User: The target is an ester cyclase from Microbacteriaceae: MSDEENFELVRRFNQVPGKDLSVLDELVAPDFVVHGGNGLEVRGRESWRQFLLTAGEQFQGEDVESGIDELIGNGDLVAERWWIRTPVGIRRGITLHRVADGKLQEDWVVFEDIPADGATPPAAAS

The starting nanobody, numbered sequentially like the target, is: QVQLVESGGGLVQPGRSLRLSCAASGYIYFFFRAAWYRQAPGKQRELVASIFGDGTTNYADSVKGRFTISRDNGKNTVYLQMNSLKPEDTAVYYCNVGLGDYWGQGTQVTVSS

Predicted starting complex, target first:
């Protein structure tokens, strides 16, 4: 796969939360593994789908933004520098993606969280 | 849908300890933030403690040094260890997770002599 084909795969993967999760069958291998940081590990495409089903509802709010600052390719590997801005804080991270057979095989994630000042409860909860 | 179940509240004497638990369904929980809030009668709900996915914690000044928030990802559970309890800690304690959309039903903590 070319670097640009791998980059497009990563871009599509990042757009899945809050969307139709059936597309995961095209994007990730059945035995896809995410090493999510802090010892968190999700093994298997179906486990990842379940993770996104619960987390995806959170990403549908108008106050959630995300972006990719950089993609760097080398063979089967893509390094991604990314961020997510939310009402409770900013997460910044780097993910190393391994790609094979046109699908994501394995992700290694590191991130840091920068809490929002004064962590106010959402209006629906107050 | 995320469901949260708090437990561990009760009636205790001043100076004693309680450990609150919040069990969450699914994998959501702690992806961004988990927090404990409390609300005493006639008062606004206030943040007690929070923990983020990278392990960063925050505490209200009134509980620093006495309360500890922690999590167990294997059990999908967040804890609040409350030591040296005071009558002023009397409140309903609520678990709040994710981007703030998911709340538990609350558990009563009463500290009285």
């Amino acid at each position: 796969m070319s670097d640009e084909e791998n980059f497009e795969l990563v871009r599509r993967f990042n757009q899945v939360p809050g969307k139709d999760l059936s597309v995961l069958d095209e994007l990730v291998a059945p035995d896809f593994v995410v090493h999510g940081g802090n010892g968190l590990e999700v093994r298997g495409r179906e486990s990842w789908r379940q993770f996104l089903l619960t987390a995806g509802e959170q990403f549908q709010g108008e106050d959630v933004e995300s972006g990719i600052d950089e993609l760097i390719g080398n063979g089967d590997l893509v390094a991604e520098r990314w961020w997510i801005r939310t009402p409770v804080g900013i997460r910044r991270g780097i993910t190393l993606h391994r790609v094979a057979d046109g699908k994501l095989q394995e992700d290694w994630v590191v991130f840091e969280d920068i809490p929002a000042d004064g962590a106010t409860p959402p209006a629906a909860a107050s | 849908q995320v469901q949260l179940v708090e437990s561990g509240g009760g009636l205790v004497q001043p100076g004693r300890s309680l450990r609150l638990s919040c069990a969450a369904s699914g994998y959501i929980y702690f992806f961004f933030r988990a927090a404990w809030y409390r609300q005493a009668p006639g008062k606004q709900r206030e943040l007690v403690a929070s923990i983020f996915g990278d392990g960063t914690t925050n505490y209200a000044d009134s509980v620093k040094g006495r309360f500890t928030i922690s999590r167990d990802n294997g059990k999908n559970t967040v804890y609040l260890q409350m030591n040296s309890l005071k009558p002023e800690d009397t409140a309903v304690y609520y678990c709040n997770v994710g981007l703030g959309d998911y709340w538990g039903q609350g558990t009563q903590v009463t500290v009285s002599s």

Reply: Every structure and binding effect discussed here is computed rather than measured.

User: Does Phe30→Gly/Gly100→Arg in the nanobody compromise recognition of the target?

Reply: No, predicted recognition improves, and this mutant becomes the baseline. Neither original residue has a steady partner. In CDR1, Gly30 now makes a backbone hydrogen bond to target Gln58. In CDR3, Arg100 bonds to the backbone of target Gln58 and Gln60 and forms a salt bridge with Asp63. Binder Leu99 also gains contact with target Phe59. Either mutation could account for the gain.

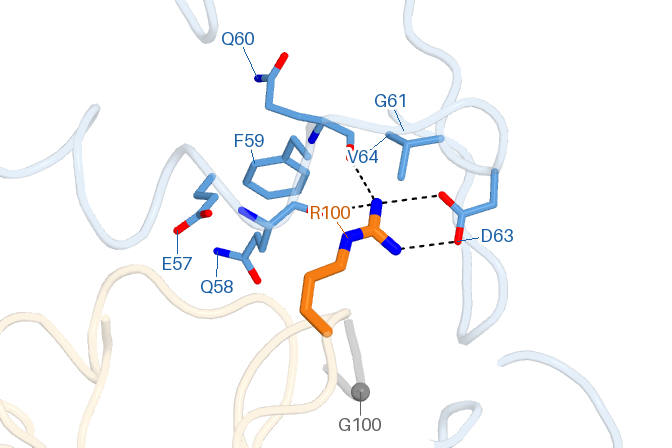
Gly100→Arg near target Gln58, Gln60 and Asp63, with the old side chain gray, the new one orange and target residues blue. In every panel, a dashed line is a polar contact in that particular model; the text follows the consensus of the predictions, so the two can differ.

User: Would Asp54→Asn/Arg100→Asn outcompete the baseline?

Reply: No, it is predicted to lose. In CDR2, Asn54 still lies against target Phe111, Glu112 and Asp113, but lacks aspartate's side-chain hydrogen bond to the Asp113 backbone. Asn100 trades arginine's hydrogen bonds and salt bridge for contact with target Pro122. Both losses plausibly matter.

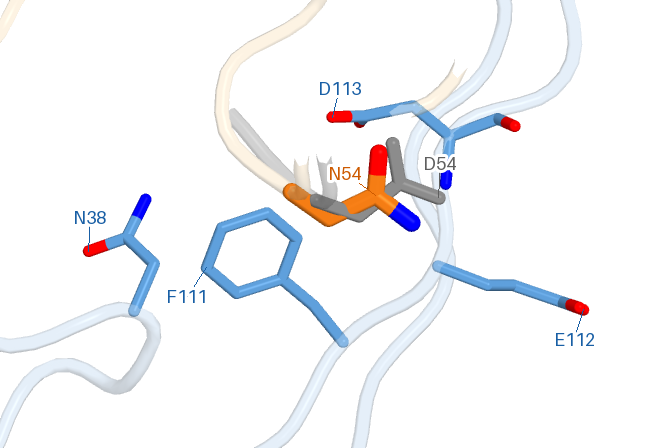
Asp54→Asn beside target Phe111, Glu112 and Asp113.

User: What does Phe52→Tyr/Asp54→Glu/Asp101→Gly do to binding?

Reply: It greatly weakens predicted binding. In the baseline, Phe52 rests against target Val88, Asp113 and Pro115, Asp54 bonds to target Asp113, and Asp101 touches target Ala124 and Ala125. The mutant cannot be placed reliably, so its contacts offer no explanation.

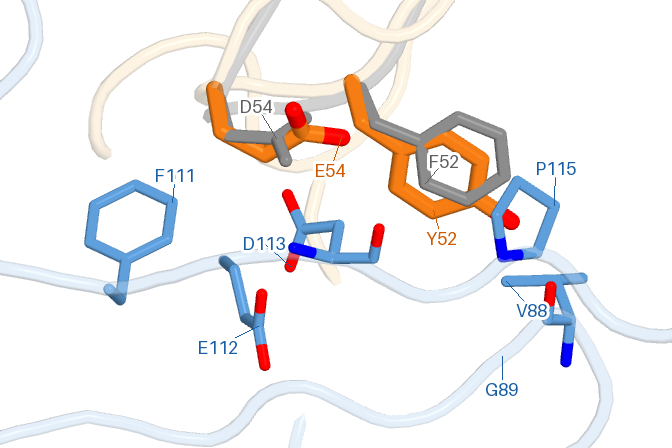
Phe52→Tyr/Asp54→Glu laid onto the baseline pose, near target Val88, Asp113 and Pro115.

User: Does Phe52→Leu alone bring about stronger binding than the baseline's?

Reply: No, modelled binding weakens sharply, and no dependable pose emerges. Leucine is still hydrophobic, which suggests that the surface formed by target Val88, Asp113 and Pro115 needs the size or flatness of the phenyl ring.

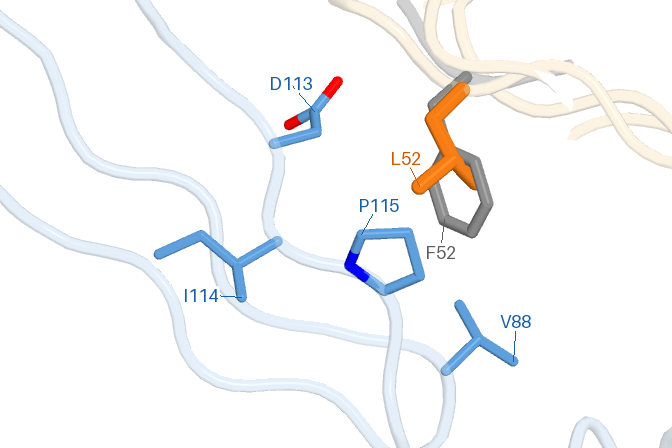
Phe52→Leu laid onto the baseline pose, near target Val88, Asp113 and Pro115.

User: Is binding worse or better with Tyr29→Gly/Gly53→Ser/Thr56→Ile?

Reply: Far worse, by prediction. In the baseline, Tyr29 touches target Leu40, Thr56 touches target Pro115, and the Gly53 backbone bonds to target Asn38 and Asp113. A side chain at 53 might disturb that close approach, but with three mutations and an uncertain pose, the cause stays open.

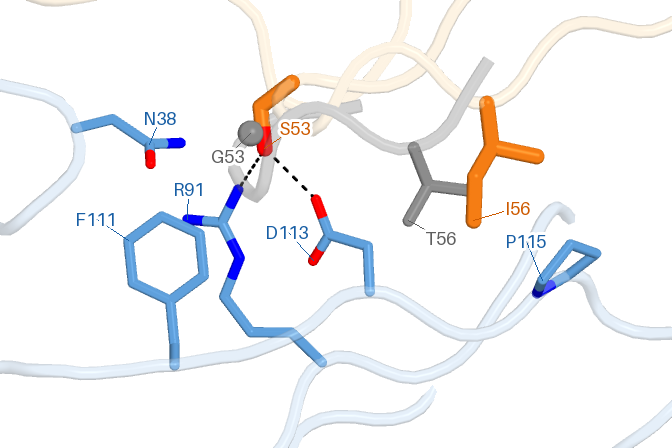
Gly53→Ser/Thr56→Ile near target Asn38, Asp113 and Pro115.

User: Describe the predicted binding consequence of Phe31→Tyr.

Reply: Improvement. This mutant becomes the baseline. Both rings sit against Ala55 in a target helix, and the added hydroxyl shows no new hydrogen bond, so the contacts do not explain the gain.

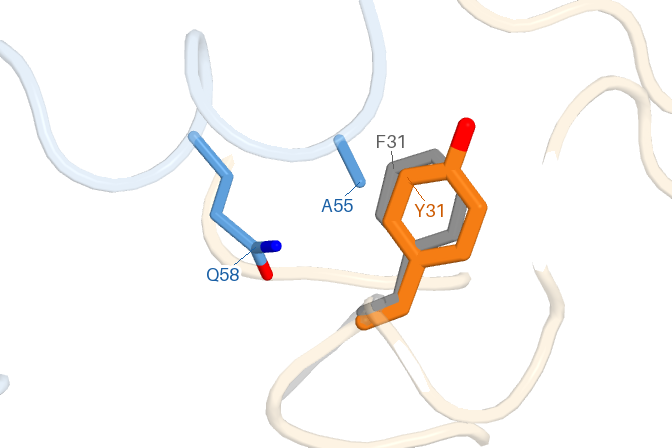
Phe31→Tyr beside target Ala55 and Gln58.

User: Does Tyr27→Arg/Tyr29→Ser/Asp101→Lys compromise recognition?

Reply: No, computed recognition improves, and all three mutations join the baseline. Arg27 keeps contact with target Leu40 but loses Phe51. Ser29 only grazes target Leu40, where tyrosine covers Asn38 through Leu40. Asp101 hardly reaches the target's tail, whereas Lys101 bonds to the backbone of target Glu57 and Gln60 and lies against Gln58.

The nanobody shifts, and its Leu99 and Arg100 let go of target Gln58. Lysine's long, positive side chain suits backbone carbonyls on an acidic target and may drive the gain, though it is not tested alone.

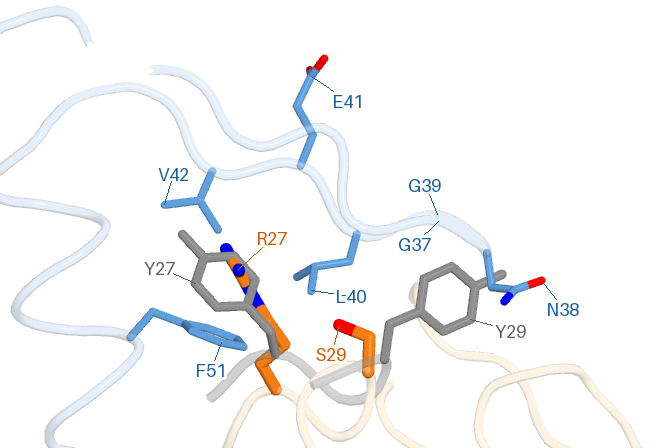
Tyr27→Arg/Tyr29→Ser near target Asn38, Leu40 and Phe51.

User: Would Tyr31→Ile/Asp54→Asn outcompete the baseline?

Reply: No, it is expected to lose by a wide margin, and its placement is unresolved. The mutations remove the ring that now rests on target Gln58 and the carboxylate that bonds to the backbone of target Asp113. Asn54 has now appeared in two weaker mutants, though never alone.

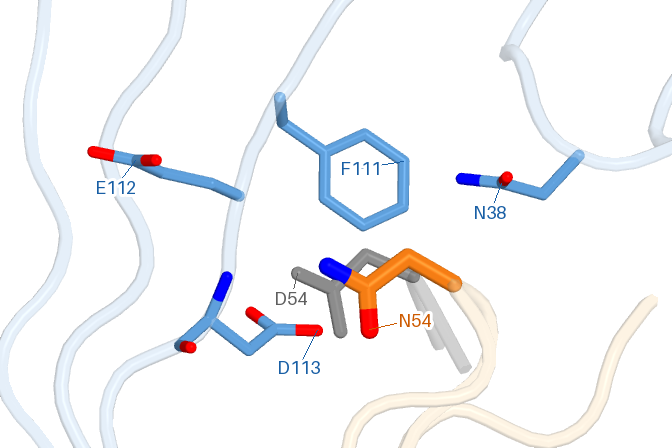
Asp54→Asn laid onto the baseline pose, near target Phe111, Glu112 and Asp113.

User: What does Gly30→Phe/Tyr31→Phe do to binding?

Reply: It weakens modelled binding. Gly30 and Tyr31 both engage target Gln58, while neither restored phenylalanine finds a lasting contact. Neighbouring Phe32 also loses its backbone hydrogen bond to target Arg91, suggesting that this stretch of CDR1 sits less well.

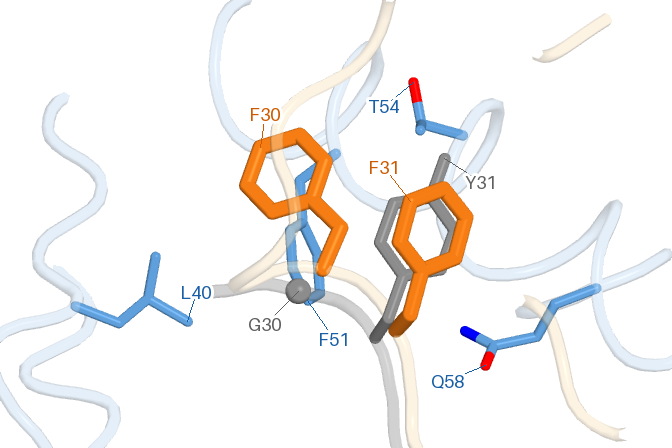
Gly30→Phe/Tyr31→Phe near target Leu40, Phe51 and Gln58.

User: Does Gly98→Ser bring about stronger binding?

Reply: No, predicted binding falls steeply, with no trustworthy pose. Gly98 only brushes target Gln58, so its value may lie in leaving room, or in allowing a CDR3 backbone shape that other residues disfavor.

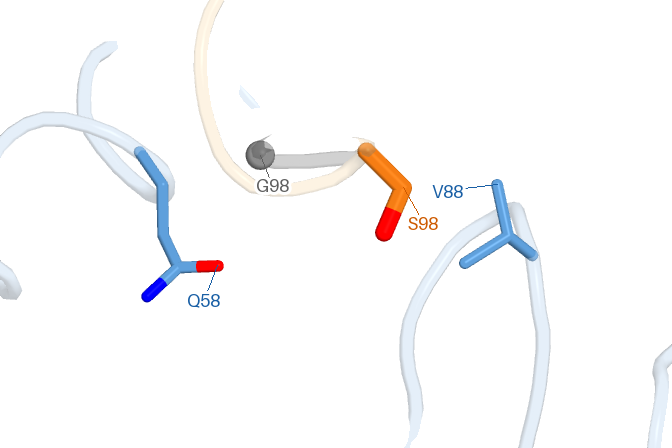
Gly98→Ser laid onto the baseline pose, near target Gln58 and Val88.

User: Is binding worse or better with Tyr31→Phe/Asp54→Glu/Leu99→Tyr?

Reply: Much worse, as computed. The pose changes, and Phe31 moves from target Gln58 to Thr54 and Ala55. Glu54 keeps the side-chain bond to target Asp113 but loses the one from its own backbone. Tyr99 leaves target Phe59 and Thr86 for Pro87, Val88 and Pro122, and bonds to Asp63.

Binder Arg100 gains a salt bridge to target Asp63, but hydrogen bonds from Phe32 to target Arg91 and from Lys101 to target Glu57 disappear. The new contacts apparently cannot replace the old.

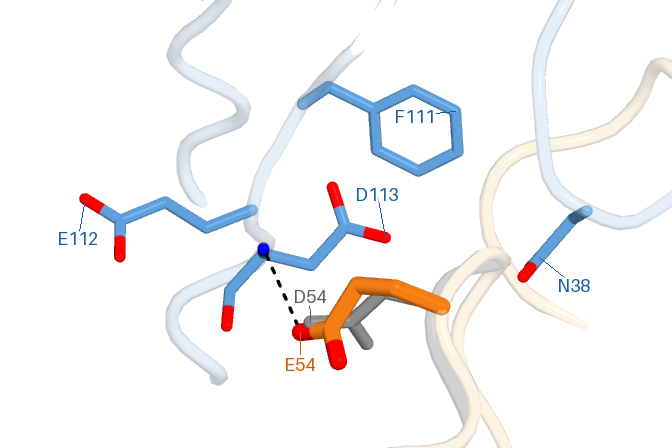
Asp54→Glu beside target Phe111, Glu112 and Asp113.

User: Sum up the predicted effect of Gly98→Tyr/Leu99→Met.

Reply: Decline. It is a large one, and no reliable complex emerges. Tyrosine adds bulk near target Gln58, and methionine replaces the leucine seated on target Phe59 and Thr86. Given the result with Ser98, losing the glycine may be enough.

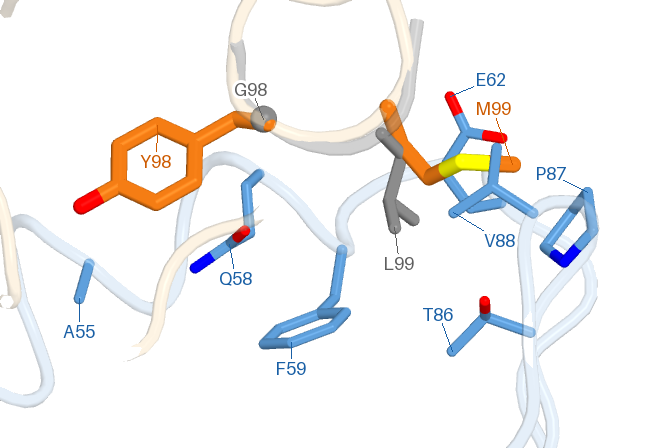
Gly98→Tyr/Leu99→Met laid onto the baseline pose, near target Gln58, Phe59 and Thr86.

User: Does Gly30→Phe/Tyr31→Phe/Lys101→Asp compromise recognition?

Reply: Yes, predicted recognition suffers badly. In a shifted pose, Phe30 keeps the backbone bond to target Gln58 and adds contact with Leu40 and Phe51, but Phe31 makes only glancing contacts. Asp101 gives up lysine's bonds to target Glu57 and Gln60. The drop exceeds that of the two phenylalanines alone, which supports a role for Lys101.

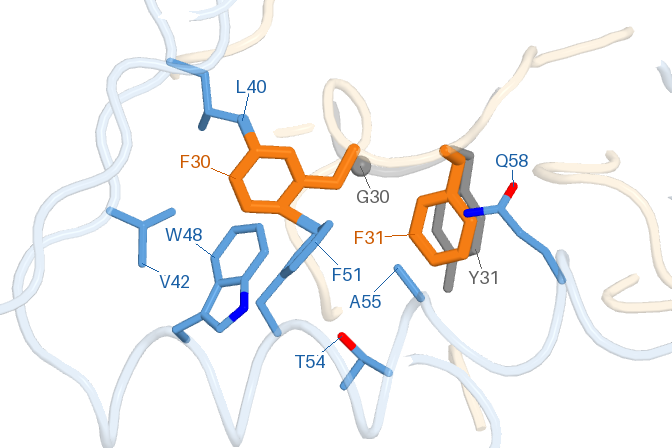
Gly30→Phe/Tyr31→Phe near target Leu40, Phe51, Ala55 and Gln58.

User: Would Gly30→Asn outcompete the baseline?

Reply: Plausibly not; they are predicted to be about evenly matched, so Gly30 stays. Asn30 preserves the backbone bond to target Gln58 and adds contact with Phe51 without evident benefit. That bond does not require glycine.

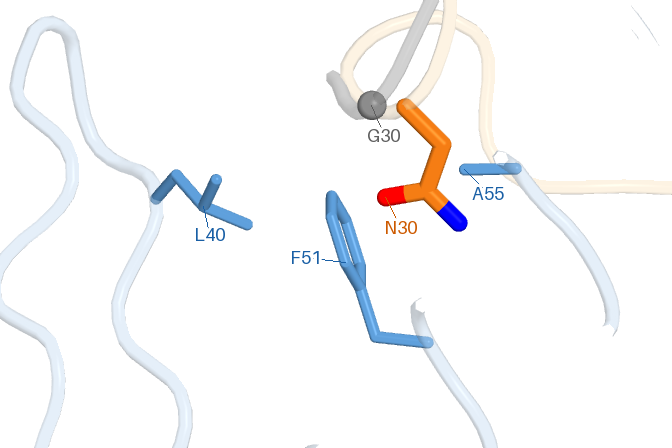
Gly30→Asn near target Leu40, Phe51 and Ala55.

User: What does Lys101→Arg do to binding?

Reply: Nothing notable; modelled binding holds steady, and Lys101 stays. Arginine bonds to the backbone of target Glu57 and Gln58 instead of Glu57 and Gln60, while binder Leu99 swaps target Phe59 for Gln58. Either long, positive donor seems to serve.

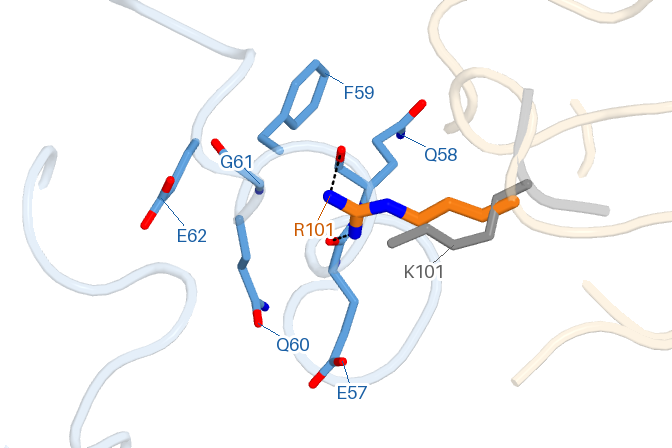
Lys101→Arg beside target Glu57, Gln58 and Gln60.

User: Does Gly53→Tyr bring about stronger binding?

Reply: No, computed binding is far weaker. The ring lies against target Asn38 and Phe111, and the backbone bond to Asp113 survives, but the one to Asn38 is lost. Binder Asp54 also leaves target Phe111, and Phe32 loses its bond to target Arg91. The bulk probably disrupts a close fit.

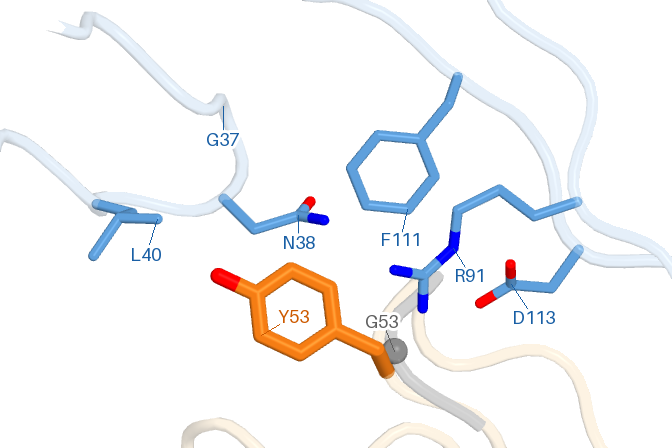
Gly53→Tyr among target Asn38, Arg91, Phe111 and Asp113.

User: Is binding worse or better with Arg33→Tyr/Phe52→Met/Gly98→Leu?

Reply: Far worse, by prediction. Tyr33 still touches target Val88, Met52 loses that contact, and Leu98 presses against target Gln58. The nanobody moves, detaching its Gly30 and Tyr31 from target Gln58 and its Phe32 from target Val88. The single mutants at 52 and 98 make those positions the likelier causes.

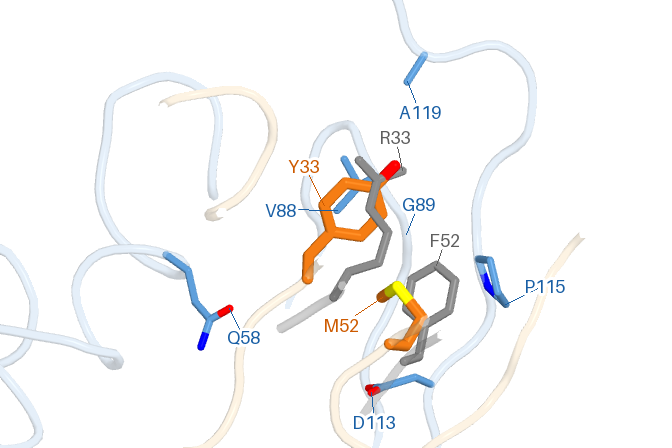
Arg33→Tyr/Phe52→Met near target Val88, Asp113 and Pro115.

User: Which design is best overall, and what does this target want?

Reply: The best carries Tyr27→Arg/Tyr29→Ser/Phe30→Gly/Phe31→Tyr/Gly100→Arg/Asp101→Lys. It is predicted to bind far better than the starting nanobody, with a confidently modelled interface.

Its sequence is: QVQLVESGGGLVQPGRSLRLSCAASGRISGYFRAAWYRQAPGKQRELVASIFGDGTTNYADSVKGRFTISRDNGKNTVYLQMNSLKPEDTAVYYCNVGLRKYWGQGTQVTVSS

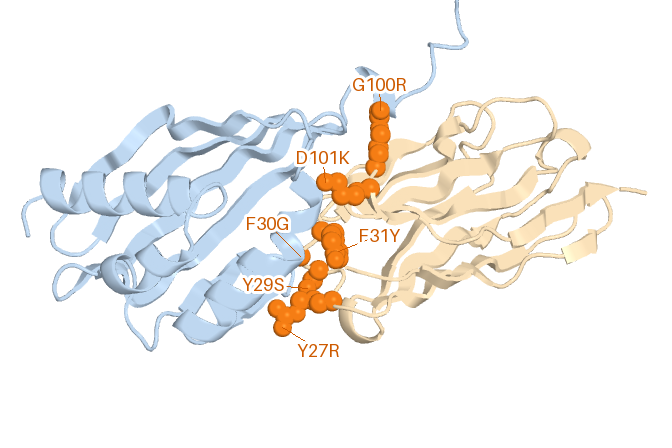
The final complex, with the target pale blue, the binder pale orange and side chains that differ from the start as orange spheres.

The predictions favor a binder that engages the target's Glu57 to Gln60 stretch with a backbone hydrogen bond from glycine or asparagine at 30, tyrosines at 31 and 102, and lysine or arginine at 101. Binder Phe32 and Leu99 supply hydrophobic packing on target Phe59 and Thr86, with Phe32 also reaching target Val88 and Arg91. Along the target strand from Phe111 to Pro115, they favor a phenyl ring at 52, glycine at 53 and probably aspartate at 54, despite the like charge of target Asp113 nearby.

They argue against replacing Gly53 or Gly98, putting an aliphatic side chain at 52, restoring both phenylalanines at 30 and 31, or returning to aspartate at 101. Extra packing appears to be a poor trade when it costs the hydrogen bonds that position the loops.